Engineer: A tryptophan, one of an adjacent pair, stands out at this site on a coil-containing protein from unclassified Caudoviricetes.

The target sequence is MKHKHYDMIVAKAENMELVVFYKLPCEEWWQSESESTTLPDEDDIEYFLCLPKHKKAVLNTLNGGESQVASISSGWLSANCGDPVEWGGEWWYMNPNGESRIKPKKEKRWVVVNPTGNSVNVNLMKTTPDISEYPEGCQAVEIEVEV

The starting 83-residue minibinder is GVSFREVKDTGMEIAREVRKNGEEAIESPKVKELIEKLGRLMAEFKRETGDLEKVLFVMAQAEAWANSERLLEELEEAFRRAQ

A model of the two together, with the target as the first chain:
Amino acid sequence: MKHKHYDMIVAKAENMELVVFYKLPCEEWWQSESESTTLPDEDDIEYFLCLPKHKKAVLNTLNGGESQVASISSGWLSANCGDPVEWGGEWWYMNPNGESRIKPKKEKRWVVVNPTGNSVNVNLMKTTPDISEYPEGCQAVEIEVEV
Amino acid sequence: GVSFREVKDTGMEIAREVRKNGEEAIESPKVKELIEKLGRLMAEFKRETGDLEKVLFVMAQAEAWANSERLLEELEEAFRRAQ
């Protein structure tokens, strides 16, 4: 009978650079181990592993956030496509050739532009501007920004 | 119907072959047959569930795992043909 965490223990032993995440039975949130030599070997603790380059995206996903993986043809895709939180050695977070990130938050802002296309407001506005307060020919333009 | 697991596993089988043997593996009868099969599985999965993003994810993961843009092109074409 194999150890409960057999595959992760082997993977960590084969690559000591792997990041080890843990979640204690009494706690709500995942955390990363501070010690690079710690093995994921406690039966009553949940563990997860990833390559260092994917650390931020994986921790975000484990704690219920949205993370993304890069696609050459499709841009950024959701990293949480179809799998439960169950570790496997052939997923995106174990692939050195892939790229990952925390999904940027996008918010809408407004800018007022003059007829030549230049902005006339100092700061982007969070609400739709009253165009009647601006010189004739100005337009309110909605844009998306990453925050 | 077609499960996401089946789509994902087929994609990774192709990616493993290309990673192991290089892009010339794409020309082998085995890999060609798997690519056509995956095209059909992706089309059926998308038709049944509407979940295009999962299909795109599988192709992206196969490309990244194999480190092969050519593989991605072949998978996209096979998906298009099967629709």

How do they meet?

Analyst: All structures and outcomes here are computed, with a model scoring each variant's predicted interface. The binder's fourth helix sets Phe57 against the target's Trp91, Trp92, Val69, Ala79 and Cys81, while Arg16 in its first helix forms a salt bridge with target Glu90.

Engineer: What does mutating the binder's Glu69 to Asp do, in the fifth helix?

Analyst: It is predicted to diminish binding. Glu69 rests against target Ile72, whereas Asp hardly reaches it. The charge is unchanged, so the shorter side chain is the likely cause.

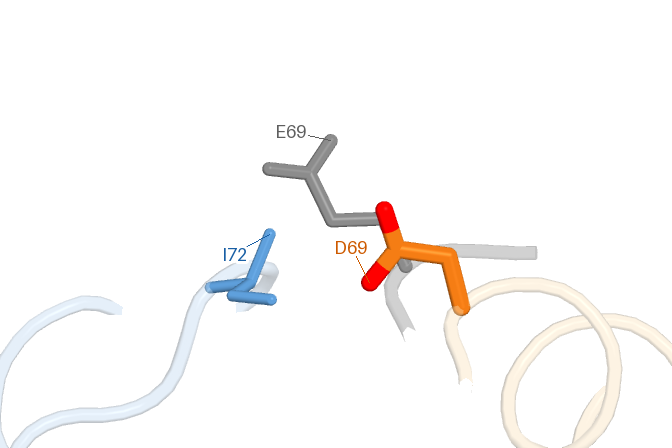
Glu69 to Asp beside target Ile72, with the old side chain gray, the new one orange and target residues blue. Here and below, any dashes link polar atoms that lie close in one sampled model; the text counts only contacts that most of the models share.

Engineer: And Leu56 to Ser, in the fourth helix?

Analyst: That variant is a poorer predicted binder. Leu56 lies against target Leu77, and little serine seems too short to cover it. The binder's Glu76 also loses its hydrogen bond to target Ser73.

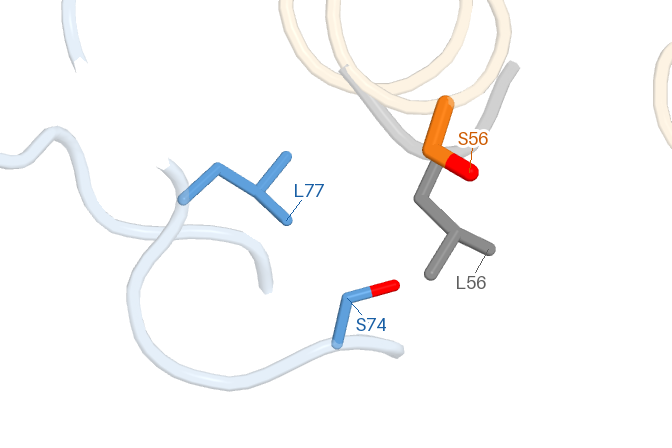
Leu56 to Ser, with target Ser74 and Leu77.

Engineer: What about Phe4 to Leu, Lys8 to Gly, Met12 to Lys and Leu72 to Trp together?

Analyst: The combination is predicted to be severely damaging, and the model cannot place the binder reliably. Originally Phe4 covers target Cys81 and Gly82, Lys8 leans on target Trp91, and the other two only graze the target. Glycine removes a side chain and may loosen the first helix, but no mutation is isolated.

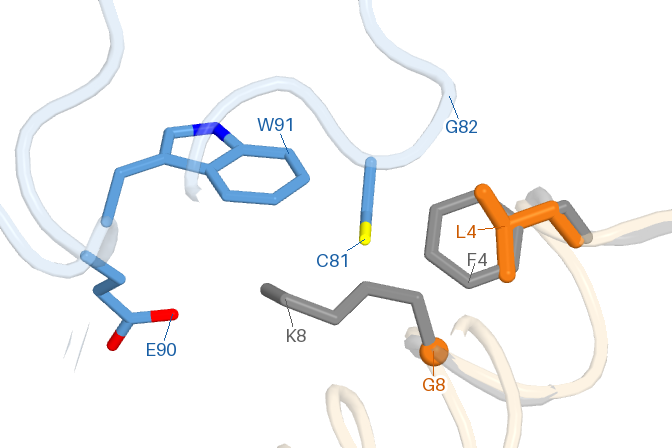
Phe4 to Leu and Lys8 to Gly, overlaid on the earlier pose, with target Cys81, Gly82, Glu90 and Trp91.

Engineer: How does Glu53 to Trp fare?

Analyst: It is far less likely to bind, by the model. Glu53, in the fourth helix, hydrogen-bonds to the backbone of target Ser78. A bulky indole cannot accept that bond as a carboxylate does, though the pose is too uncertain to show what happens instead.

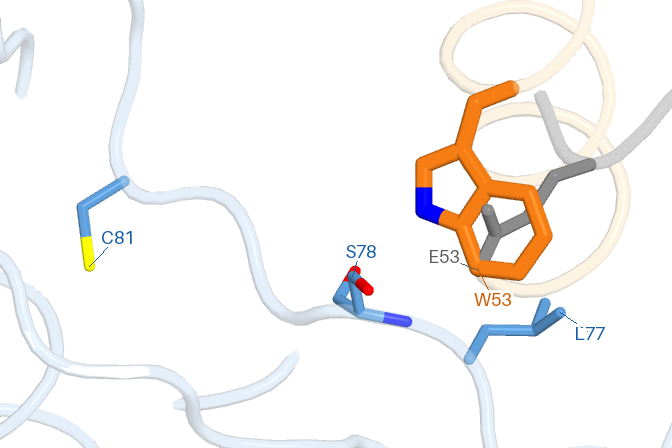
Glu53 to Trp, with target Leu77, Ser78 and Cys81.

Engineer: And Glu53 to Met?

Analyst: It is inferior by the score, again without a dependable pose. Methionine is close to glutamate in size, which suggests that the position needs the polar group.

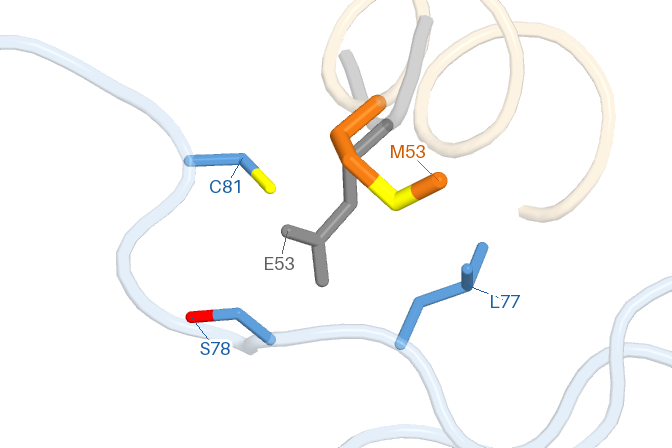
Glu53 to Met, with target Leu77, Ser78 and Cys81.

Engineer: What happens with Trp65 to Tyr plus Asn67 to Gly?

Analyst: Predicted binding diminishes sharply, and the placement becomes uncertain. Trp65 lies against target Glu90 and Asn95, while Asn67, in the following loop, meets target Asn97. Both replacements offer less surface, and either could be responsible.

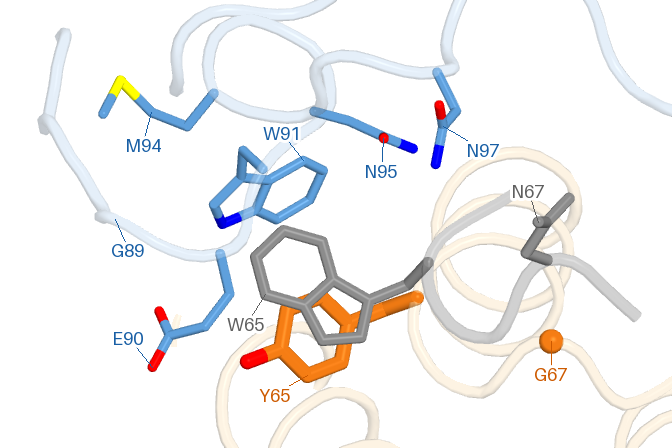
Trp65 to Tyr and Asn67 to Gly, with target Gly89, Glu90, Trp91, Met94, Asn95 and Asn97.

Engineer: Take Phe4 to Met, Lys54 to Asn, Phe57 to Tyr and Asn67 to Pro.

Analyst: This is a much poorer predicted binder, with no trustworthy arrangement. Phe4 and Lys54 both touch target Cys81 in the running best. Tyrosine might push a hydroxyl into Phe57's largely nonpolar surroundings, and proline restricts the loop, but their effects cannot be separated.

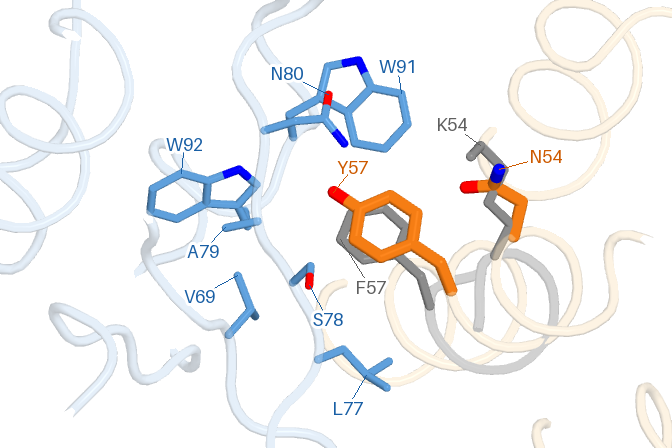
Phe57 to Tyr and Lys54 to Asn, with target Val69, Leu77, Ser78, Ala79, Asn80, Trp91 and Trp92.

Engineer: Then Phe4 to Trp, Met12 to Gln, Leu56 to Val and Glu63 to Leu?

Analyst: The set is greatly inferior by the score. It alters side chains meeting target Cys81, Leu77 and, through Glu63, Ile72. Valine has less reach and is a weaker helix former than leucine, but with the pose unresolved, the contacts offer no explanation.

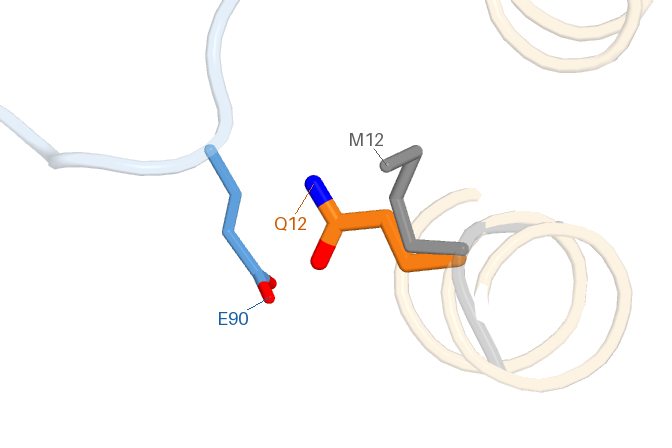
Met12 to Gln, overlaid on the earlier pose, with target Glu90.

Engineer: What of Lys54 to Leu with Ala64 to Val?

Analyst: The pair is predicted to be damaging. Leu54 gives up target Cys81 and just brushes Asn80. Val64 touches target Ser71, replacing alanine's backbone hydrogen bond to target Asn95. Phe57 picks up target Leu77, but Glu53, Leu56 and Ala60 lose their contacts, suggesting that the fourth helix shifts.

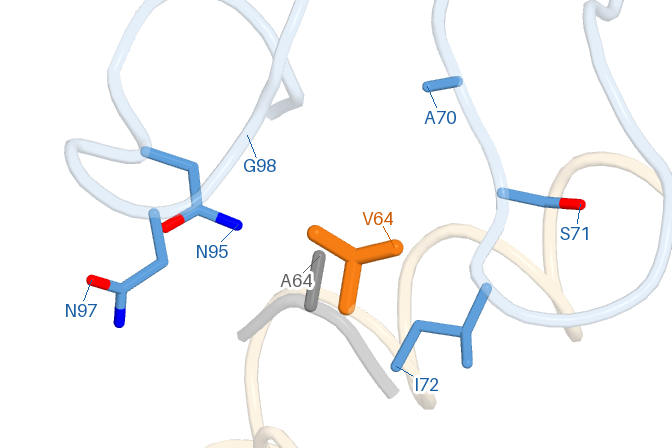
Ala64 to Val, with target Ala70, Ser71, Ile72, Asn95, Asn97 and Gly98.

Engineer: How about Lys8 to Thr, Arg16 to Ile, Phe57 to Gln and Ala60 to Val?

Analyst: By the model, binding is much less likely, and no firm pose emerges. The variant removes Arg16's salt-bridging charge and Phe57's ring, shortens the side chain facing target Trp91, and adds bulk beside target Ser71. Any of these could contribute.

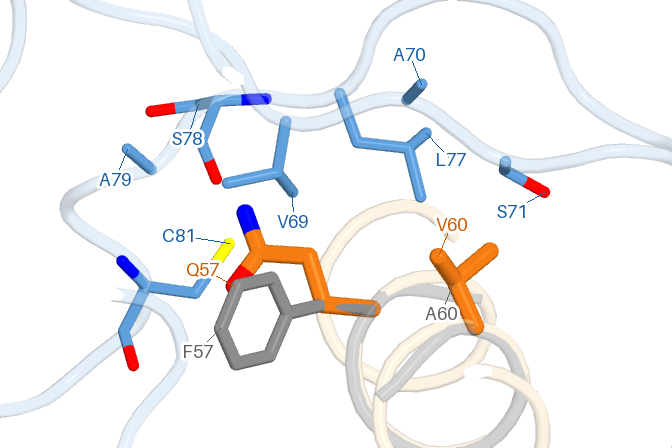
Phe57 to Gln and Ala60 to Val, overlaid on the earlier pose, with target Val69, Ala70, Ser71, Leu77, Ser78, Ala79 and Cys81.

Engineer: And Lys8 to Pro with Glu76 to Met?

Analyst: They are predicted to diminish binding greatly, leaving the docking in doubt. Proline may disrupt the first helix where it faces target Trp91, and methionine lacks the carboxylate that bonds to target Ser73.

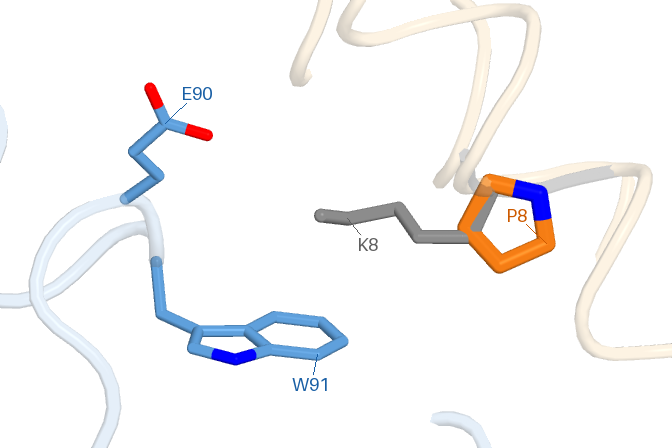
Lys8 to Pro, overlaid on the earlier pose, with target Glu90 and Trp91.

Engineer: What comes of Met12 to Lys, Phe57 to Trp, Asn67 to His and Glu69 to Gln?

Analyst: The result is far inferior by the score, with no credible placement. Tryptophan may be too large for Phe57's niche, although the changes near target Glu90, Asn97 and Ile72 cloud that inference.

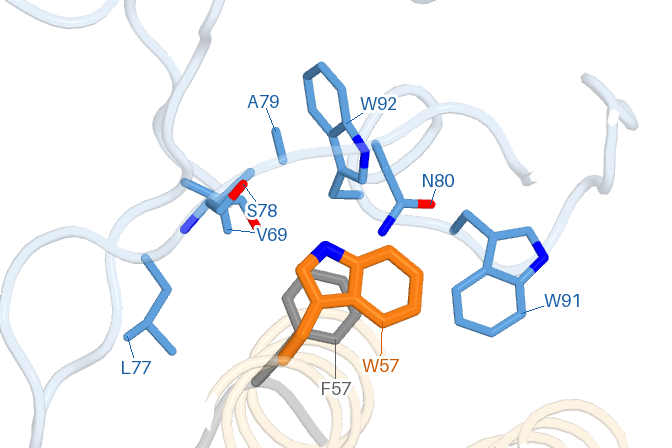
Phe57 to Trp, with target Val69, Leu77, Ser78, Ala79, Asn80, Trp91 and Trp92.

Engineer: Consider Lys8 to Tyr, Val18 to Ile, Lys54 to Arg and Leu56 to Lys.

Analyst: This is a far better predicted binder and becomes the running best. Tyr8 keeps the contact with target Trp91 and adds a hydrogen bond to the backbone of target Glu90. Trp65 also bonds to that backbone and gains target Met94. Arg54 retains target Cys81, and Lys56 retains target Leu77, plausibly through its long hydrocarbon stem. Ile18 makes no lasting target contact. All four carry forward, with the credit shared.

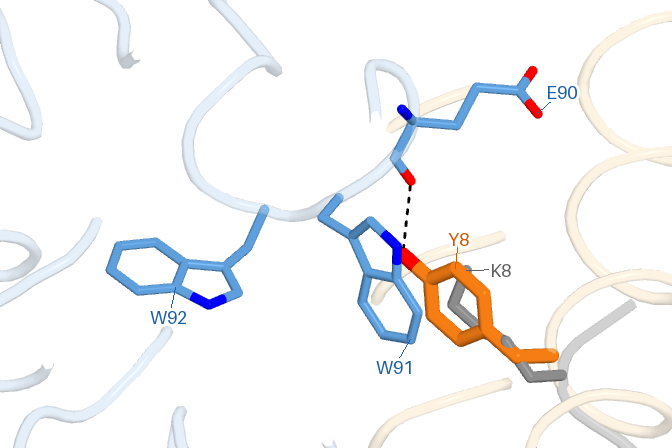
Lys8 to Tyr, with target Glu90, Trp91 and Trp92.

Engineer: On that background, what does Glu76 to Arg do?

Analyst: It is predicted to be tolerated, scoring about the same, and is not kept. Arginine only skims target Ser73 and Ser74, so glutamate's hydrogen bond seems dispensable here. Glu53's bond and Lys56's contact also disappear, and the contacts do not explain why the score holds.

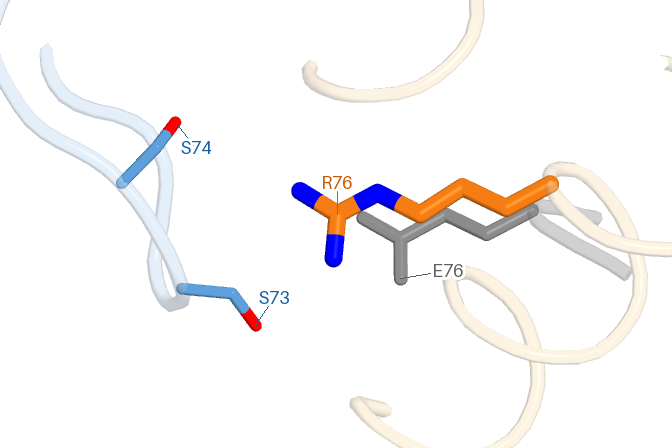
Glu76 to Arg, with target Ser73 and Ser74.

Engineer: And Ala15 to Val with Val55 to Ile?

Analyst: The pair is predicted to be advantageous, and both join the running best. Neither position touches the target consistently, before or after, so the larger side chains may act through the binder's own packing. Trp65 gains target Trp91, while Arg16 loses some close packing with target Glu90.

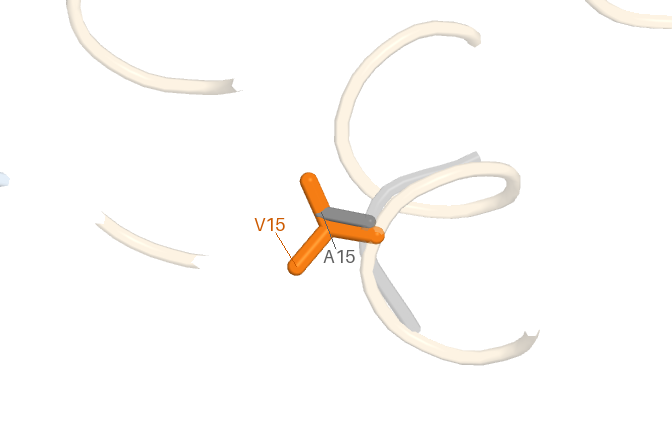
Ala15 to Val, with no target residue close enough to draw.

Engineer: What about Ala64 to Ser?

Analyst: It is predicted to boost binding and is kept. In the running best, alanine only grazes target Asn95 and Asn97. Serine hydrogen-bonds to Asn95 and makes a backbone hydrogen bond with Asn97, suggesting that a small polar side chain suits this loop. Trp65 lets go of target Trp91 but gains target Pro96 and a backbone bond with Asn97.

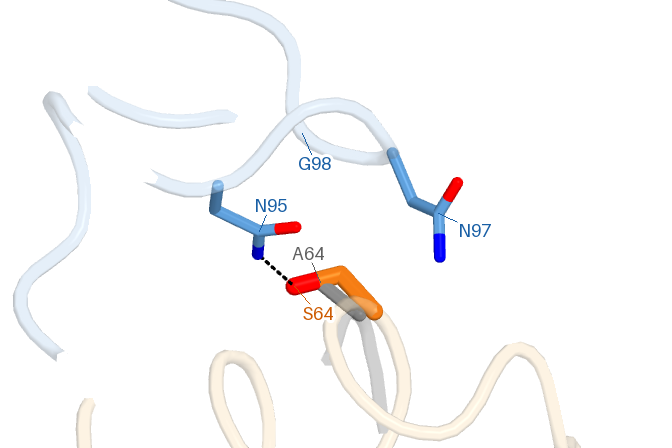
Ala64 to Ser, with target Asn95, Asn97 and Gly98.

Engineer: Which design is best overall?

Analyst: This last variant, which is far superior to the start by the score and has a confidently predicted interface. It carries Tyr8, Val15, Ile18, Arg54, Ile55, Lys56 and Ser64.

Its sequence is GVSFREVYDTGMEIVREIRKNGEEAIESPKVKELIEKLGRLMAEFKRETGDLERIKFVMAQAESWANSERLLEELEEAFRRAQ

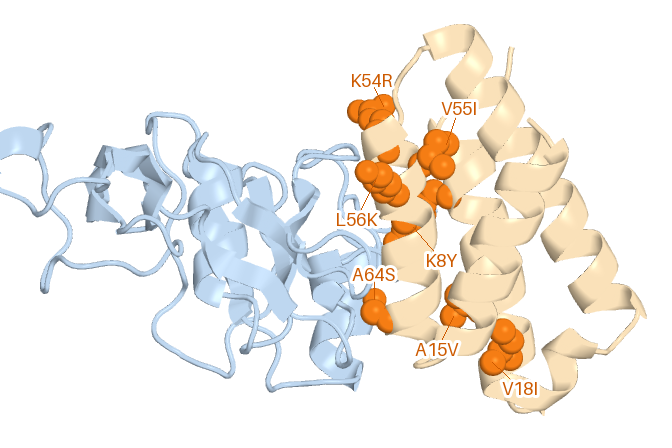
The final complex, with the target pale blue, the binder pale orange and side chains that differ from the start as orange spheres.

Engineer: So what does this target want from a binder?

Analyst: The predictions favor aromatic side chains around its tryptophans: Phe57 against target Val69, Cys81 and Trp92, Phe4 and Tyr8 against target Trp91, and Trp65 along the target's stretch from Glu90 to Asn97. Those preferences rest on combined mutations, as does the one for Arg16 opposite target Glu90.

Single mutations support Glu53 for the backbone of target Ser78, small polar Ser64 for target Asn95, and enough length at binder positions 56 and 69 to reach target Leu77 and Ile72. The predictions argue against shortening those two or making position 53 hydrophobic. More tentatively, they disfavor replacing Phe57 or Trp65, or putting glycine or proline at position 8.